Q: The target is the bacterial 1,4-alpha-glucan branching enzyme GlgB: MVHGKGSLISKMAGDYWQKFANLRALYGYMWAHPGKKLLFMGGEIGQWNEWNHDRSLDWGLLDFPLHAGIRNLIRDLNGIYRNNPALHQVDFEPAGFEWMAADDAECSVVAFVRWSRDRSRAILYVGNFTPVVRHGYRIGVPMPGRYLERINTDSEYYGGSNVGNGFDPVYAEQVPAHGREWSVNLTLPPLAALYLEWIA

The starting design is an 83-residue minibinder: GEYTFEYEDYTAYVDIDPEEDDDGERYLHFKAKVYSDDPEEDEYVLAMAYRRPMTPEEQSPDFTLEDFAERLEENLEDFIERR

The two are predicted to dock like this:
């Protein structure tokens, strides 16, 4: 029975906070990964009710900080997606996507880079799918320069714990990692996704 | 403290607060929202917030929140240009 299943967030692992964190991390992954972005009805506000095509959205959920956080995250993801050609210009060709660190059975950290067609713009995606903050985590990057945190799904604006790399750029260092000559040293928030924009 | 920066057709509203937890560890709590000056745009174009330990330099007697805010203004300008 289709209507007997719980909402997307009710199926997420963990306690109440971790369920929202996992949902934010999922959306962070979806907006960065090539392909179409899908929302179920109510997903933009984290609605818990079973899907019901006869019901309107429960706007009263915006009075709860974590539900408003999901709405805010989707808005900001749409904004950076629309305004940054690295995230959408080359979806179906290898030139637009480059693995830095692929998930394995035990790692739960994923990193890749999205490129604009002229390669003047790049977004580094990093996902930490564990509840453990990772300090000093080194990620290989394709280019020297600076990497500026544009999206952090753990931001308090989304209901997160505010762990991240801050407003200052993270500088690439000539320290090999993940088969790359250059790397960045990051703090990875728990159950969260980061978008860092490359600046030459 | 609360700061306002203007850059080109954008205005940034920034709140920078030093904080101390129960263990005496000191942090900076930073929030920023950037708006377009276009009167038809009523939503922010950038919002970010983070909380991190204060560096030893930020805990020195010579450090002021105004000095920190001036550095962030330069970073915000760079960020706005790249948006």
């Amino acid at each position: 029975m289709v209507h007997g299943k719980g909402s997307l967030i009710s199926k997420m692992a963990g306690d109440y906070w971790q369920k929202f964190a996992n949902l934010r991390a999922l959306y962070g992954y979806m907006w960065a990964h090539p392909g179409k972005k899908l929302l179920f009805m109510g997903g933009e506000i984290g609605q818990w009710n079973e899907w019901n095509h006869d019901r309107s959205l429960d706007w009263g959920l915006l009075d709860f900080p974590l539900h408003a956080g999901i709405r805010n995250l989707i808005r900001d993801l749409n904004g950076i997606y629309r305004n940054n050609p690295a995230l959408h210009q080359v979806d179906f060709e290898p030139a637009g996507f480059e693995w830095m660190a692929a998930d394995d059975a035990e790692c739960s950290v994923v990193a890749f880079v999205r490129w604009s067609r002229d390669r003047s713009r790049a977004i580094l995606y990093v996902g930490n799918f564990t509840p453990v903050v990772r300090h000093g985590y080194r990620i290989g990057v394709p280019m020297p320069g600076r990497y500026l945190e544009r999206i952090n799904t753990d931001s308090e604006y989304y209901g997160g714990s505010n762990v991240g790399n801050g407003f200052d750029p993270v500088y690439a260092e000539q320290v090999p990692a993940h088969g790359r000559e250059w790397s960045v040293n990051l703090t990875l928030p728990p159950l969260a996704a980061l978008y860092l924009e490359w600046i030459a | 403290g609360e700061y306002t920066f203007e850059y080109e057709d954008y205005t940034a509203y920034v709140d920078i607060d030093p904080e101390e937890d129960d263990d005496g560890e000191r942090y900076l709590h930073f929030k920023a929202k950037v708006y377009s000056d276009d009167p038809e745009e009523d939503e922010y174009v950038l919002a970010m917030a983070y909380r991190r330990p204060m560096t030893p330099e930020e805990q020195s007697p010579d450090f002021t929140l105004e000095d920190f805010a001036e550095r962030l203004e330069e970073n915000l300008e760079d960020f706005i240009e790249r948006r």

How does it sit?

A: All structures and binding outcomes here are computed, not measured. The binder's third and fourth strands lie against target Glu156, Tyr157 and the loop from Asn162 to Phe167. Its helix also covers Phe167 and reaches target Leu148 and Ile199, while a binder loop meets target Arg75 and Asp76.

Q: What does the first round's swap, Lys33→Leu in the third strand, do?

A: It is predicted to be neutral, so the start remains the current lead. Either side chain rests against target Tyr157, suggesting that this contact needs no positive charge.

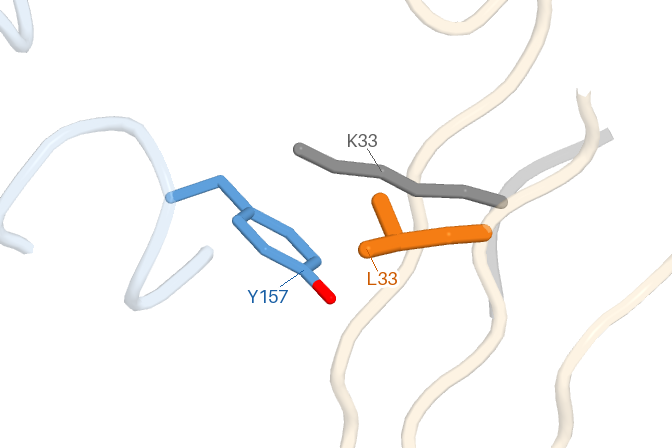
Lys33→Leu beside target Tyr157, with the old side chain gray, the new one orange and target residues blue. Throughout, dashed lines are the polar contacts of just the one model drawn; the text counts only contacts that most of the models share.

Q: And Phe79→His, in the helix?

A: Predicted affinity rises sharply, making this the current lead. Histidine gives up phenylalanine's contact with target Arg150, keeps Leu148 and Phe167, and adds a hydrogen bond to the Phe167 backbone. A compact ring that both packs and bonds probably suits this spot.

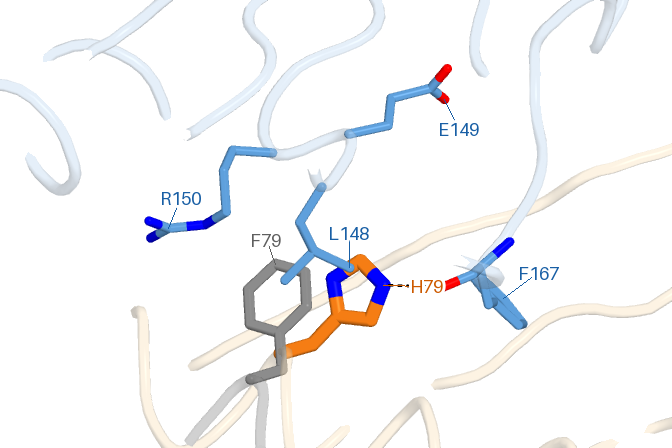
Phe79→His with target Leu148, Arg150 and Phe167.

Q: What about Arg83→Asp, at the binder's tail?

A: It ranks lower and is dropped. Arginine only grazes target Asn83 and Arg150, and aspartate just Asn83. Neighboring binder Arg82 loses its backbone hydrogen bond to Arg150, so the cost may be indirect.

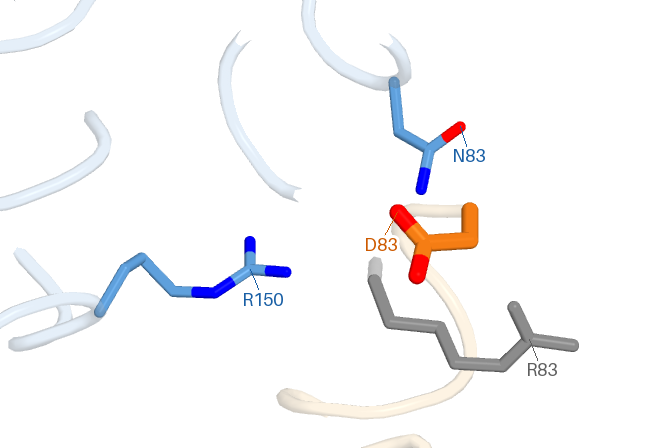
Arg83→Asp near target Asn83 and Arg150, with the old binder overlaid on the new pose.

Q: How does the loop swap Tyr44→His fare?

A: It is expected to hurt, so tyrosine stays. Tyrosine lies against target Arg75 and Asp76 and hydrogen-bonds to both. Histidine keeps only a bond to Arg75, perhaps lacking the reach for more.

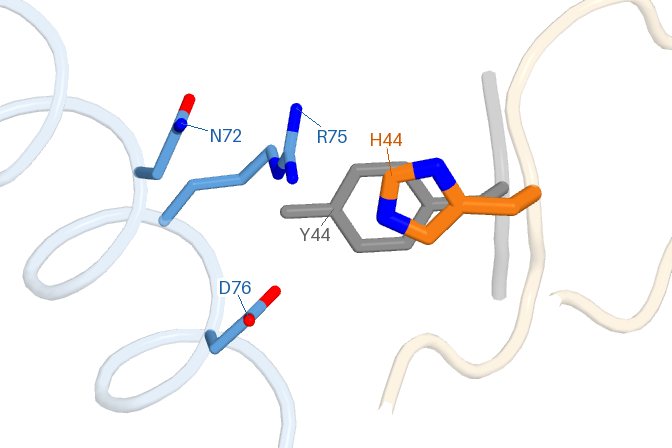
Tyr44→His with target Arg75 and Asp76.

Q: And Arg51→Pro, in the fourth strand?

A: Predicted affinity falls steeply, and the swap is discarded. Arginine's backbone hydrogen-bonds to that of target Asn162, whereas proline merely touches that residue. Proline has no amide hydrogen and restricts the backbone, either of which could break the pairing.

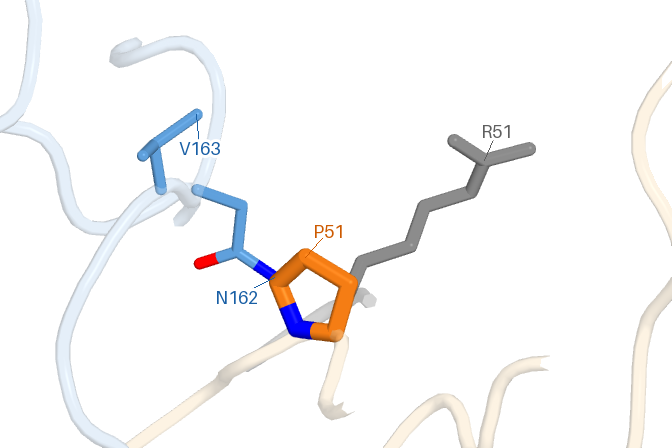
Arg51→Pro beside target Asn162 and Val163.

Q: What happens next door with Tyr50→His?

A: It ranks higher and becomes the current lead. Like tyrosine, histidine lies along target Gly164, Asn165 and Gly166, but it also hydrogen-bonds to the Asn162 backbone. This glycine-rich loop's accessible backbone plausibly welcomes a polar ring.

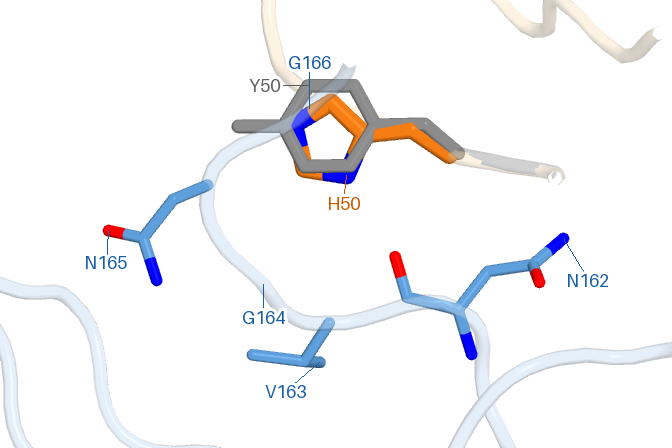
Tyr50→His along target Asn162 to Gly166.

Q: What about His50→Gly/Asn75→Arg, spanning strand and helix?

A: The pair is predicted to be deleterious and is not kept. Glycine bonds to target Asn162 through its backbone but loses the ring's packing. Arginine forms a salt bridge with target Asp168, replacing asparagine's hydrogen bond there and its packing against Phe167 and Asp168. Either swap could be responsible.

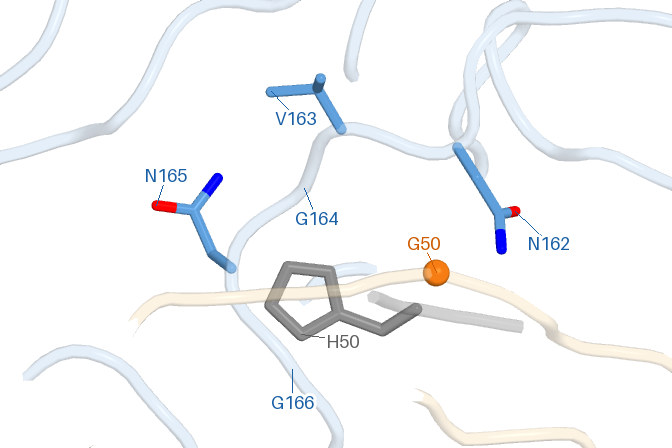
His50→Gly along target Asn162 to Gly166.

Q: And Ala49→Thr, in the fourth strand?

A: Predicted affinity falls, so alanine stays. Threonine keeps alanine's contacts with target Glu156 and Tyr157 and adds hydrogen bonds to Glu156 and Asn162. Those gains don't explain the result, though binder Tyr44 losing its hold on target Asp76 may contribute.

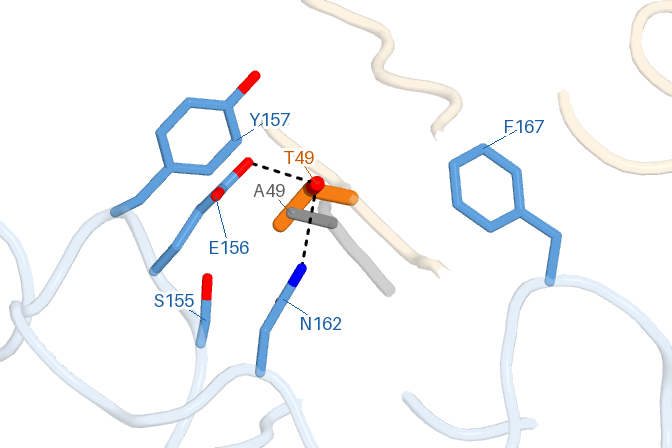
Ala49→Thr with target Glu156, Tyr157 and Asn162.

Q: How does Phe30→Ile/Asp78→Leu, in the third strand and helix, compare?

A: It is expected to help and becomes the current lead. Isoleucine touches target Phe167, as phenylalanine does. Leucine trades aspartate's salt bridge with target Arg146 for nonpolar contact with Leu148 and Ile199. Covering that hydrophobic patch may be the benefit, but neither swap is tested alone.

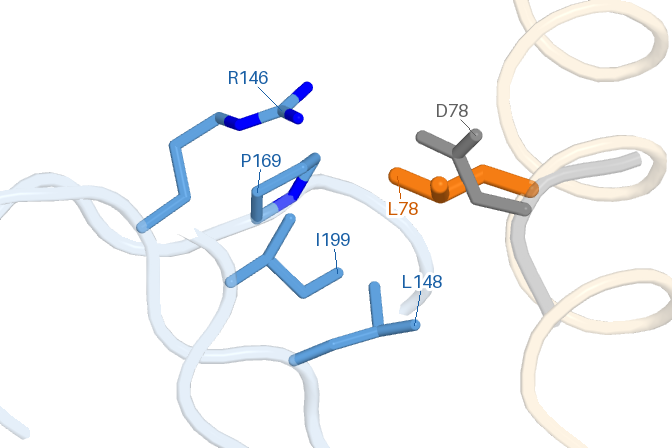
Asp78→Leu with target Arg146, Leu148 and Ile199.

Q: What does Leu76→Asn do in the helix?

A: It ranks far lower, so leucine stays. Asparagine still touches target Phe167 and even bonds to its backbone, but binder Asn75 loses its Phe167 contact and its hydrogen bond to target Asp168. Burying a polar amide here probably costs more than the new bond repays.

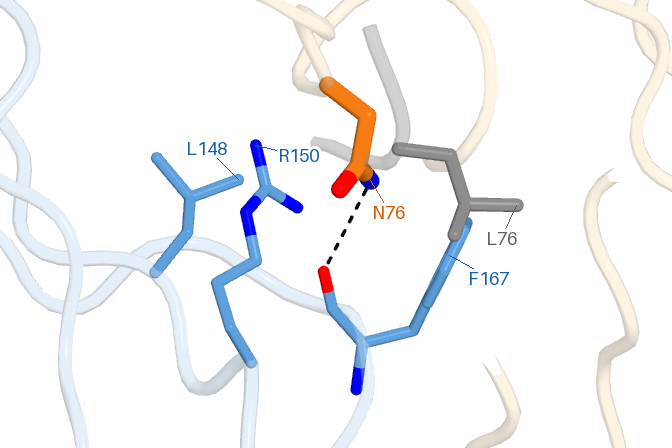
Leu76→Asn near target Leu148 and Phe167, with the old binder overlaid on the new pose.

Q: And Met48→Tyr, in the fourth strand?

A: That swap is predicted to be deleterious and is set aside. Methionine rests on target Phe167; tyrosine keeps this and adds packing and hydrogen bonds with Glu149 and Gly166. The contacts offer no clear reason for the decline.

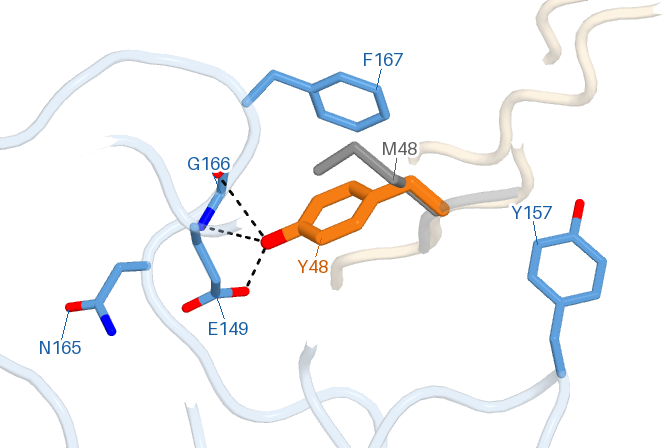
Met48→Tyr with target Glu149, Gly166 and Phe167.

Q: What about Lys33→Asp/Arg83→Gln, in the third strand and tail?

A: Predicted affinity hardly moves, and the current lead stands. Aspartate keeps lysine's contact with target Tyr157 and adds a hydrogen bond to it. Glutamine, like arginine, only brushes target Asn83 and Arg150.

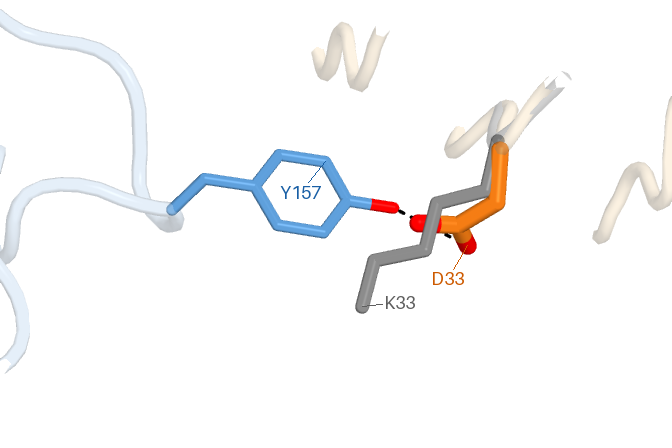
Lys33→Asp beside target Tyr157.

Q: How does a round with His50→Leu/Asn75→Tyr go?

A: It ranks about level and is not carried forward. Leucine touches target Gly164 and Gly166 but loses Asn165, Phe167 and histidine's hydrogen bond, which in the current lead goes to the Gly164 backbone. Tyrosine loses the bond to target Asp168 but extends its packing to Pro169. Gains and losses may cancel.

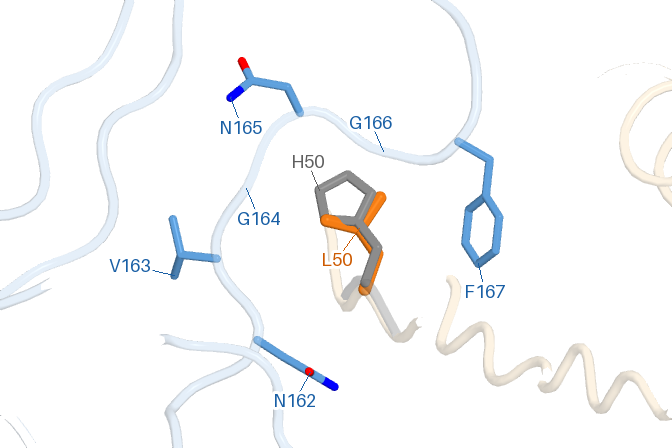
His50→Leu along target Asn162 to Phe167.

Q: And Met48→Ser/His50→Gln, both in the fourth strand?

A: Together they are expected to hurt, so neither is kept. Serine still touches target Phe167, with less nonpolar surface to offer. Glutamine preserves the bond to target Gly164 but packs only against Gly166. Thinner packing at either position could be the cause.

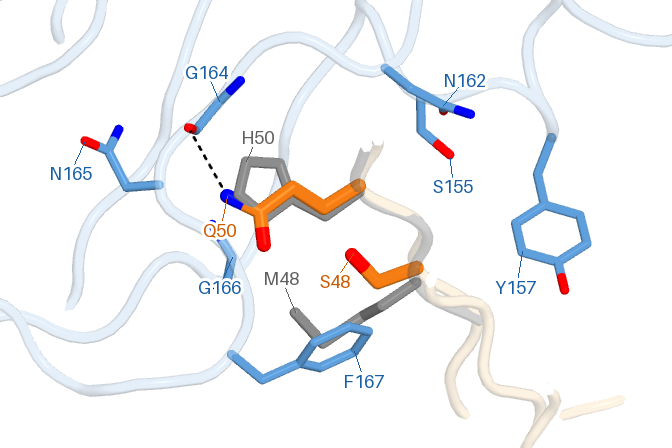
Met48→Ser/His50→Gln with target Gly164, Gly166 and Phe167.

Q: What does Arg51→Leu do?

A: It is predicted to be neutral, leaving the current lead in place. Leucine retains the backbone pairing with target Asn162. Set beside the proline result, this suggests that the backbone matters more here than the charge.

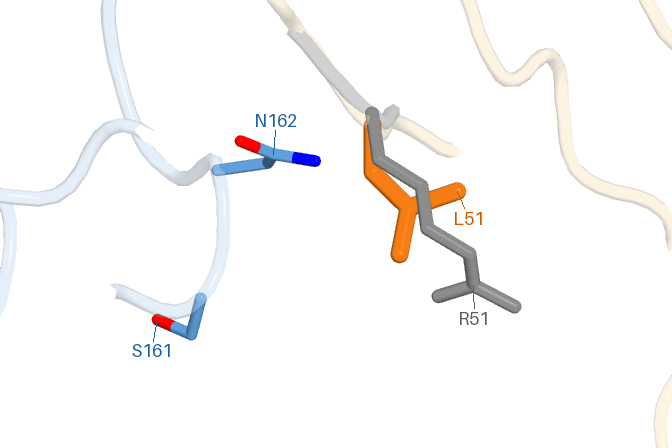
Arg51→Leu beside target Ser161 and Asn162.

Q: And Met48→Ile/His79→Trp?

A: Predicted affinity falls a long way, and the pair is dropped. Isoleucine keeps the contact with target Phe167. Tryptophan lies against target Leu148 and Phe167 but lacks histidine's bond to the Phe167 backbone. That loss fits the earlier result at position 79, though isoleucine may share the blame.

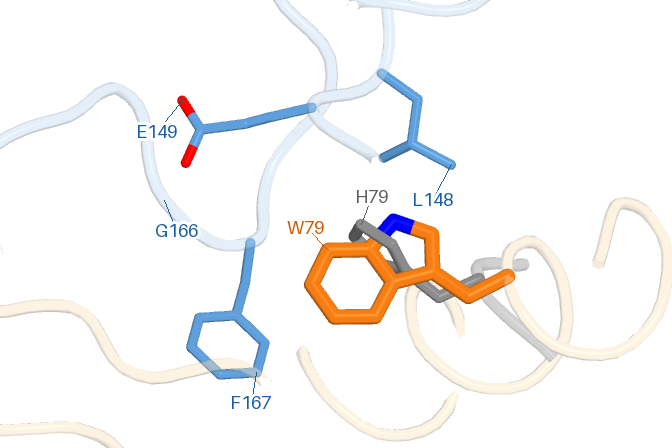
His79→Trp with target Leu148 and Phe167.

Q: Which design ranks highest overall?

A: The one carrying Phe30→Ile/Tyr50→His/Asp78→Leu/Phe79→His, which ranks far above the start and has a confidently predicted interface: GEYTFEYEDYTAYVDIDPEEDDDGERYLHIKAKVYSDDPEEDEYVLAMAHRRPMTPEEQSPDFTLEDFAERLEENLELHIERR

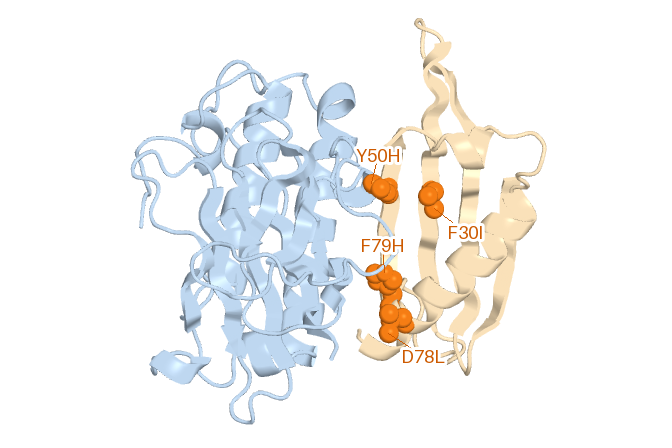
The final complex, with the target pale blue, the binder pale orange and side chains that differ from the start as orange spheres.

Q: So what does this target want from a binder?

A: The predictions favor nonpolar packing around target Phe167, supplied by binder Ile30, Ala32, Met48, Leu72 and Leu76, and possibly Leu78 over target Leu148 and Ile199. They favor histidines that pack while bonding to the target loop's backbone, strongly at binder position 79 and less strictly at 50, where leucine is tolerated alongside Tyr75. They also prefer tyrosine at binder position 44, a small alanine at 49 and a backbone at 51 free to pair with target Asn162, while binder position 33 is permissive.

They argue against proline at 51, asparagine at 76, aspartate at 83 and tyrosine at 48, and, less certainly, glycine at 50 or tryptophan at 79. Extra hydrogen bonds alone are a poor guide, since several swaps add them and still rank lower.